User: The target is a ChrR-like cupin domain-containing protein from Pedobacter ginsenosidimutans, possibly just one domain: MKYQHIKPEDFIWMESEIGIQTARFSDFGVIMSVVRGKKGTTSKSHSHSEGSYIFIVSGKVKIDEFILEPGTAGACRPGAGHYQQTFLEDSEYIVCRSAKDSITLEEV

The starting binder is a nanobody, numbered sequentially: QVQLQESGGGLVQAGGSLRLSCAVSGSIGSSYNVGWYRQAPGKQREFVASIDFDGFKIYRDSVKGRFTISRDNAKNTVYLQMNSLKPEDTAVYYCNAKLYKRGRGPTKTDYWGQGTQVTVSS

Backbone model:
């Protein structure tokens, strides 16, 4: 099939951490994740071996000292170290990364 | 509803290997994530490795290269091959399943096994 799509009502979601839900689409050498977080949730600090791009769809997300609002695009360079995110509002964002990415969780 | 059964723990000398198994049963569907966590006495439970339904793997930094997570969907079983074991790996190992479901809701999607002891002697 040349073109495929899934409507939002057909997404399947997993609660990856308390207050954070993720829907994954992982074909074609690219992983696209739709992430939803509840206001007040802080995720665990982690890093990526590959680069990623993030786009804020709704809400307000703090990544380290930066506050990201809807329409903001961001990038995390390969090996850029660990970062932490906090959902300042109920928020949704999209993140895209290589299927070759590996995630390690900070020991500290 | 969903049940997880760990096996394969035991006593092993440093440098040795063990293979843990997590058998998943019940009304689980086809889309679920399985993770291994461990807890040593007096410490908080910590993430070790996970594998998603599409085969994507995540490892704790300290085990990457020594531990390998894999899954056999036909048997609904996830394995953790632990090589080059160190005394620091001594812990109770728990498997965890997180299920994907349509929509958002209060339905429980996070399930834990009872744990299996791994002891690595020097």
């Amino acid at each position: 099939m040349k073109y495929q799509h899934i409507k939002p009502e057909d997404f399947i979601w997993m609660e990856s951490e308390i207050g954070i839900q993720t829907a994954r689409f992982s074909d074609f050498g690219v992983i696209m994740s739709v992430v939803r977080g509840k206001k007040g949730t802080t995720s665990k600090s982690h890093s990526h071996s590959e680069g990623s791009y993030i786009f804020i769809v709704s809400g307000k997300v703090k990544i380290d000292e930066f506050i990201l609002e809807p329409g903001t695009a961001g990038a995390c360079r390969p090996g850029a170290g660990h970062y932490q995110q906090t959902f300042l509002e109920d928020s949704e964002y999209i993140v895209c990364r290589s299927a070759k990415d590996s995630i390690t969780l900070e020991e500290v | 509803q969903v049940q997880l059964q760990e096996s394969g723990g035991g006593l092993v000398q440093a440098g040795g290997s063990l293979r843990l198994s997590c058998a998943v049963s019940g009304s689980i569907g086809s889309s679920y994530n399985v993770g291994w966590y461990r807890q040593a006495p007096g410490k908080q439970r910590e993430f070790v490795a996970s594998i998603d339904f599409d085969g994507f793997k995540i490892y704790r930094d300290s085990v990457k290269g020594r531990f390998t997570i894999s899954r056999d969907n036909a048997k609904n079983t996830v394995y953790l091959q632990m090589n080059s074991l160190k005394p620091e790996d001594t812990a109770v190992y728990y498997c965890n399943a997180k299920l994907y479901k349509r929509g958002r809701g209060p339905t429980k999607t996070d399930y834990w096994g009872q744990g299996t002891q791994v002891t690595v002697s020097s």

Where does it sit?

Expert: Its CDR2 and nearby framework meet target Arg24 and the stretch from Asp101 to Glu107, while CDR3 lies along target Glu9 to Met14. All structures and outcomes here are computed predictions, not measurements. Each variant is compared with the reference, the best design so far.

User: Binder lysine 57, in CDR2, has no steady target contact. How should lysine 57 to threonine rank?

Expert: Far above the reference in predicted binding, so it is carried forward. Thr57 hydrogen-bonds to target Ser102 and pairs backbones with Ile103. Threonine favors extended backbones, which may help it align with this target strand.

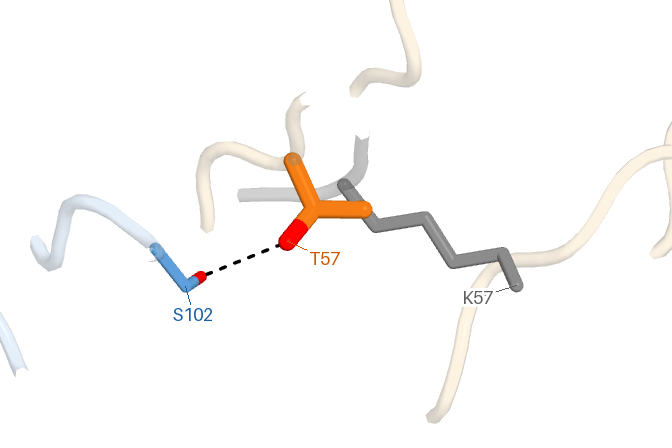
Lysine 57 to threonine near target Ser102, with the old side chain gray, the new orange and the target blue. These views use one predicted model apiece and draw its polar contacts as dashes; the text counts only contacts that most of the models share.

User: Tyrosine 100, in CDR3, packs against target Ile12 and Met14. Would tyrosine 100 to asparagine beat the reference?

Expert: Probably not; it is predicted to fall far short, with no reliable placement on the target. A small polar side chain likely covers this hydrophobic patch poorly.

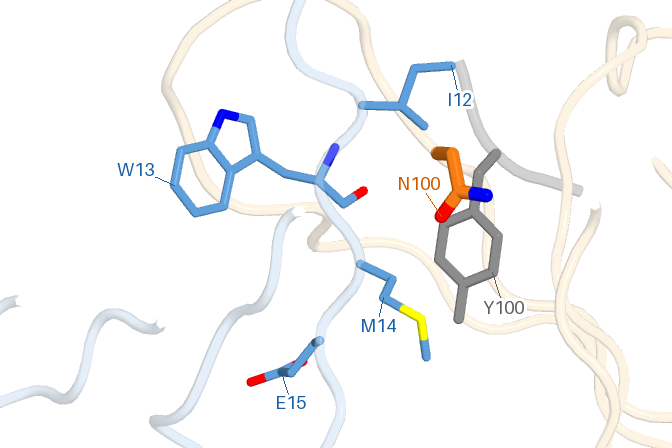
Tyrosine 100 to asparagine beside target Ile12, Trp13, Met14 and Glu15.

User: In CDR3, glycine 105 grazes target Trp13 and Arg36, and proline 106 rests on Trp13, Glu15 and Gln21. How would glycine 105 to asparagine plus proline 106 to lysine change engagement?

Expert: They weaken predicted engagement. Neither new residue holds a steady contact. Glycine and proline may shape the loop, though the two edits' effects can't be separated.

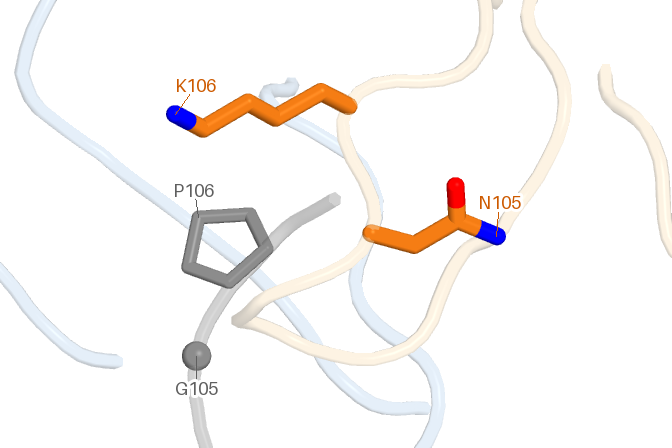
Glycine 105 to asparagine and proline 106 to lysine, with the old binder overlaid on the new pose.

User: Aspartate 54, in CDR2, forms a salt bridge with target Arg24. True or false: aspartate 54 to glutamate strengthens binding.

Expert: False; predicted binding gets weaker. Glu54 hydrogen-bonds to target Ser26 but loses the bridge, perhaps because the extra carbon carries its charge out of position.

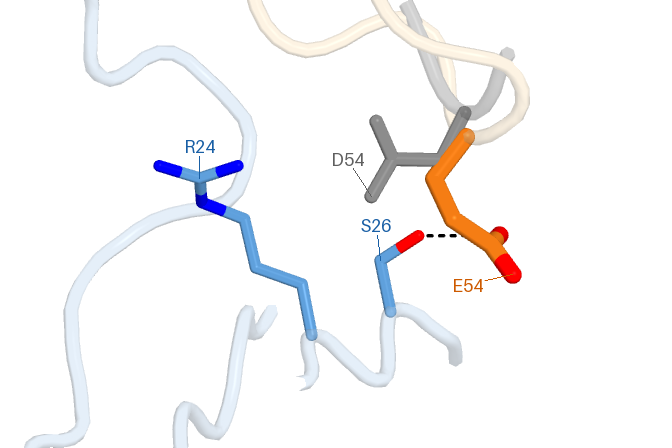
Aspartate 54 to glutamate near target Arg24 and Ser26.

User: Aspartate 52, in CDR2, also pairs with target Arg24. Does aspartate 52 to tyrosine improve affinity?

Expert: No, predicted affinity drops sharply, and the complex becomes uncertain. The edit removes a charge and adds a ring that these surroundings may not accommodate.

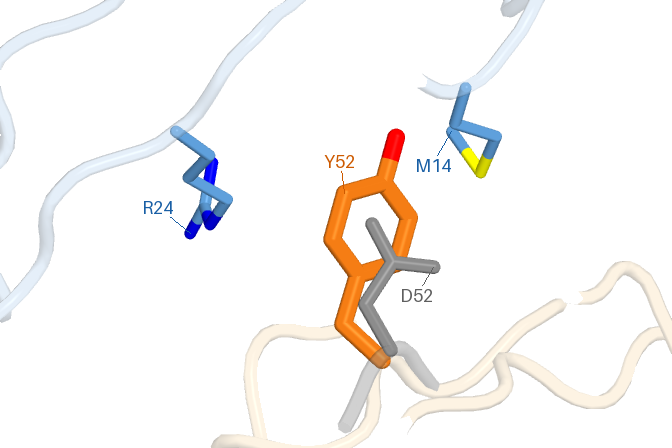
Aspartate 52 to tyrosine near target Met14 and Arg24.

User: Arginine 102, in CDR3, lies against target Asp10 and Ile12. Does arginine 102 to phenylalanine make a better or worse binder?

Expert: A much worse one, by prediction, with no dependable docking. A flexible, positive side chain plausibly suits the target's acidic Glu9 and Asp10 better than a nonpolar ring.

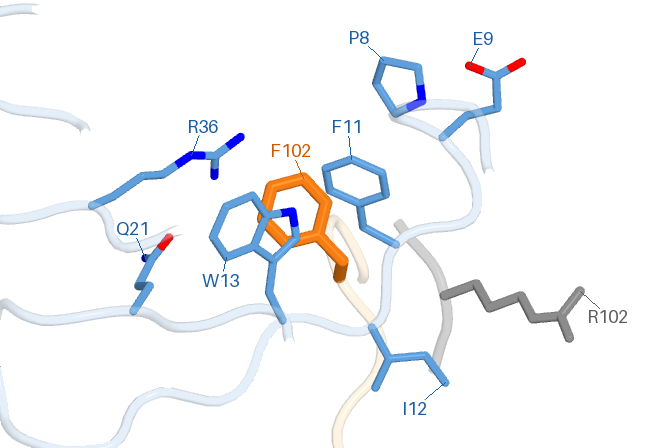
Arginine 102 to phenylalanine, overlaid on the earlier pose, near target Glu9, Phe11, Ile12 and Trp13.

User: Back to tyrosine 100, on target Ile12 and Met14. Where does tyrosine 100 to methionine rank?

Expert: Below the reference in predicted binding. Met100 touches the same two residues, but binder Arg104 loses its salt bridge to target Glu9 while other contacts appear. Hydrophobic contact alone seems insufficient here.

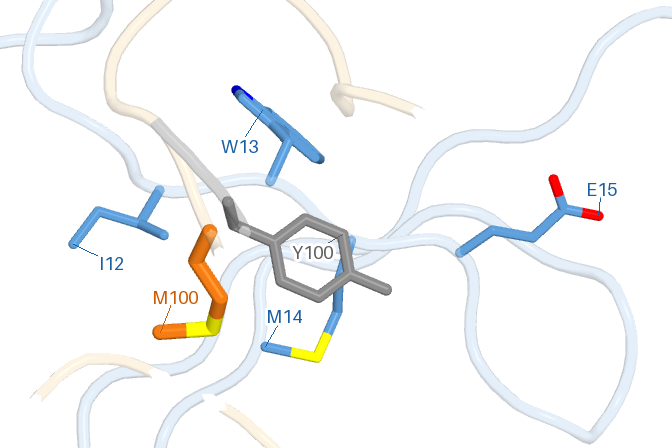
Tyrosine 100 to methionine beside target Ile12, Trp13, Met14 and Glu15.

User: Isoleucine 58, in CDR2, nestles against target Ile103 and Leu105. If built, would isoleucine 58 to glycine outdo the reference?

Expert: Probably not; it is expected to fall far short, and no convincing complex emerges. Glycine likely leaves that hydrophobic pair uncovered and loosens the binder's strand.

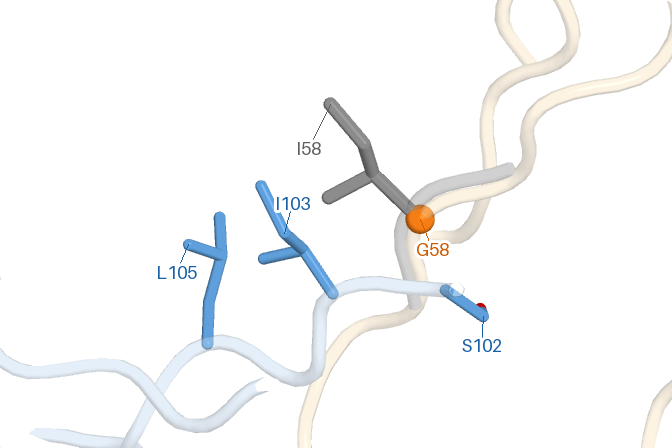
Isoleucine 58 to glycine, overlaid on the earlier pose, near target Ser102, Ile103 and Leu105.

User: Asparagine 33, in CDR1, only brushes target Met14. What does asparagine 33 to arginine do to engagement?

Expert: It leaves predicted engagement about unchanged, so the reference stays. Arg33 hydrogen-bonds to the backbone of target Glu15 but sits near the positive Arg24; attraction and repulsion may cancel.

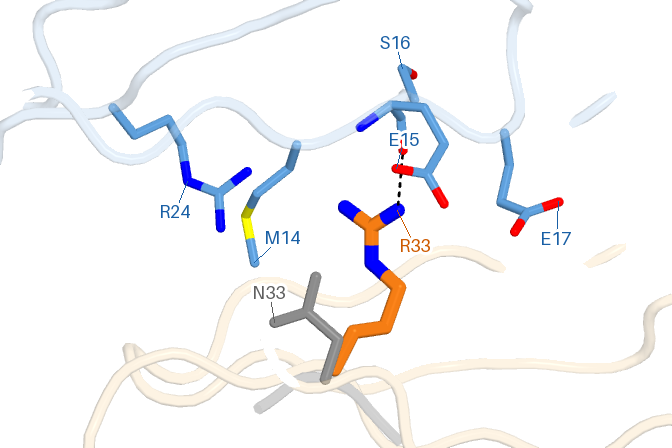
Asparagine 33 to arginine near target Met14, Glu15, Glu17 and Arg24.

User: From that same light touch on target Met14, true or false: asparagine 33 to methionine strengthens binding.

Expert: False; modelled binding weakens. Met33 packs on target Met14, but binder Phe53 loses target Ile12, and binder Arg104 loses its bonds to target Glu9 and Arg36. The local gain may not repay those shifts.

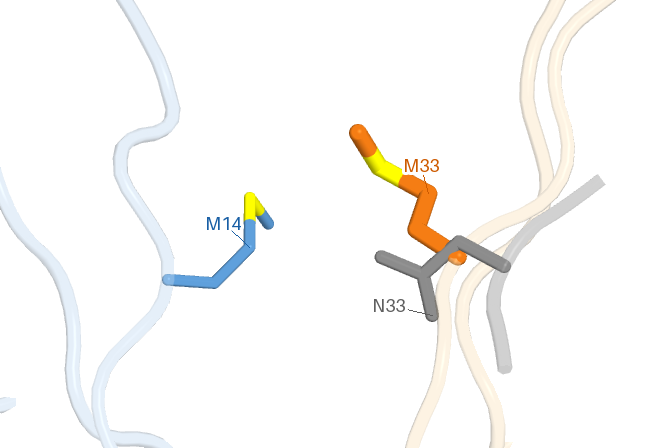
Asparagine 33 to methionine beside target Met14.

User: Again at the residue covering target Ile12 and Met14, does tyrosine 100 to phenylalanine raise affinity?

Expert: No, predicted affinity plunges, with no trustworthy binding arrangement. Only the hydroxyl is removed, suggesting that it matters alongside the ring, though the contacts don't explain why.

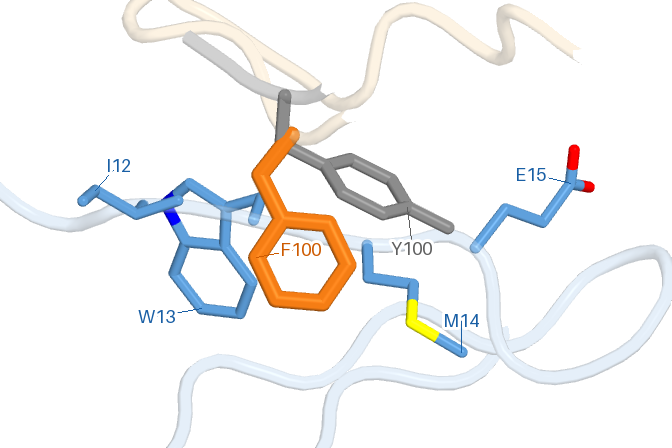
Tyrosine 100 to phenylalanine beside target Ile12, Trp13, Met14 and Glu15.

User: In CDR2, aspartate 52 bridges to target Arg24, and phenylalanine 56 contacts Arg24, Ile31, Asp101 and Ile103. Is the binder better or worse with aspartate 52 to tyrosine plus phenylalanine 56 to leucine?

Expert: Better, by prediction, and this becomes the reference. Tyr52 packs on target Met14 and Arg24, while Leu56 keeps the old contacts except Ile31. Since Tyr52 alone fares badly, the smaller leucine may make room for it. Leu56 alone is untested.

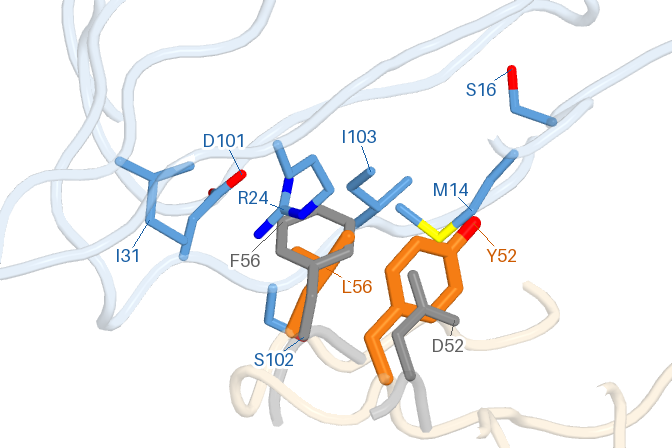
Aspartate 52 to tyrosine and phenylalanine 56 to leucine near target Met14, Arg24, Ile31, Asp101 and Ile103.

User: Aspartate 54 now packs on target Arg24 as well as bridging to it. How does aspartate 54 to serine rank?

Expert: Far below the reference in predicted binding, and its position on the target is unresolved. Neutral serine cannot replace what is now the only salt bridge to Arg24, a likely cause.

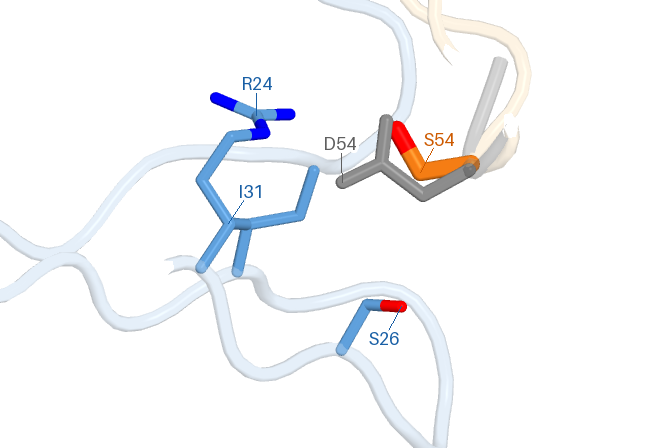
Aspartate 54 to serine, overlaid on the earlier pose, near target Arg24, Ser26 and Ile31.

User: At that same contact with target Arg24, would aspartate 54 to isoleucine beat the reference?

Expert: Probably not; it is predicted to trail badly, again without a settled complex. Nonpolar bulk apparently cannot substitute for a well-placed negative charge.

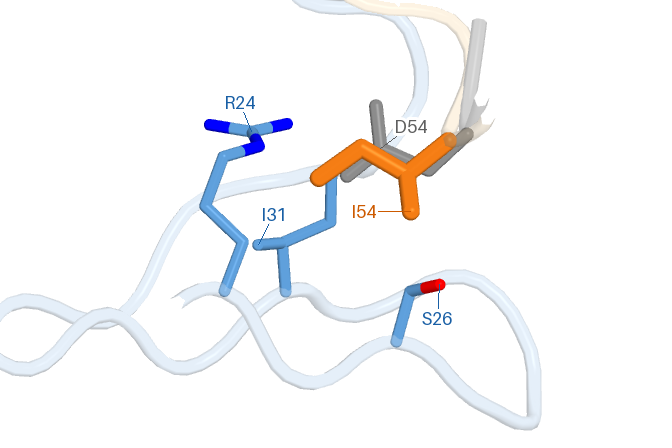
Aspartate 54 to isoleucine, overlaid on the earlier pose, near target Arg24, Ser26 and Ile31.

User: Serine 31, in CDR1, just skims target Ile12. How would serine 31 to proline affect engagement?

Expert: It strengthens predicted engagement and joins the reference. Pro31 packs on target Ile12, and binder Ser50 and Tyr52 gain hydrogen bonds to target Glu17, though two are lost elsewhere. Proline's nonpolar ring probably suits Ile12 and may steady the loop.

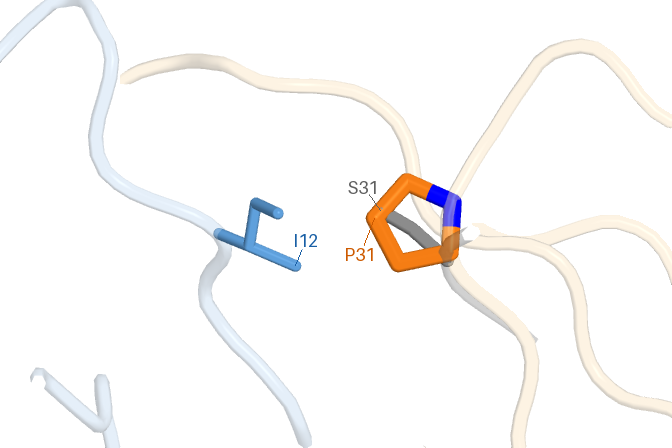
Serine 31 to proline beside target Ile12.

User: Aspartate 54 holds target Arg24, and isoleucine 58 touches target Glu17, Ile103 and Leu105. True or false: aspartate 54 to glutamate plus isoleucine 58 to serine strengthens binding.

Expert: False; predicted binding is far weaker, with no credible placement. A displaced charge and lost hydrophobic packing could both contribute, but their shares are unknown.

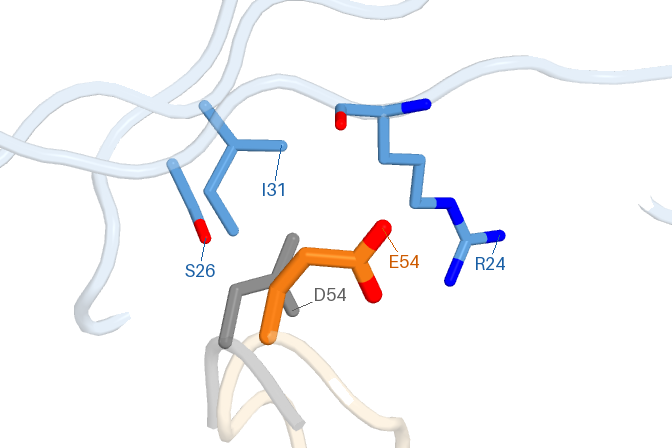
Aspartate 54 to glutamate, one of the two edits, near target Arg24, Ser26 and Ile31.

User: Which design comes out best?

Expert: The one carrying serine 31 to proline, aspartate 52 to tyrosine, phenylalanine 56 to leucine and lysine 57 to threonine. It is predicted to bind far better than the start, with a confidently modelled interface.

Its sequence is: QVQLQESGGGLVQAGGSLRLSCAVSGSIGSPYNVGWYRQAPGKQREFVASIYFDGLTIYRDSVKGRFTISRDNAKNTVYLQMNSLKPEDTAVYYCNAKLYKRGRGPTKTDYWGQGTQVTVSS

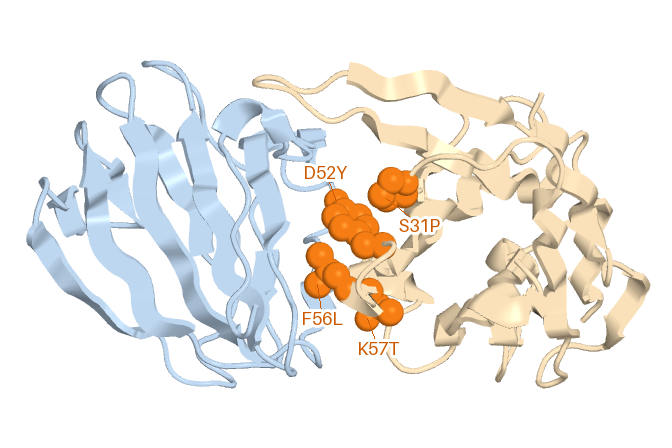
The final complex, with the target pale blue, the binder pale orange and the changed side chains as orange spheres.

User: What does this target want from a binder?

Expert: Along target Ser102 to Leu105, the predictions favor backbone pairing, with binder Thr57 supplying hydrogen bonds and Ile58 hydrophobic cover. At target Arg24 they favor the short acidic side chain of binder Asp54, with Tyr52 packing alongside when Leu56 accompanies it.

Around target Ile12 and Met14, they favor binder Pro31 and specifically tyrosine at 100. Near the target's acidic Glu9 and Asp10, they favor keeping binder Arg102, with Arg104 supplying a salt bridge.

They argue against lengthening or neutralizing binder Asp54, shrinking Ile58, pairing Tyr52 with Phe56, putting phenylalanine at 102, or replacing Gly105 and Pro106 together. Longer side chains at binder position 33 bring no predicted gain, even when they add a contact.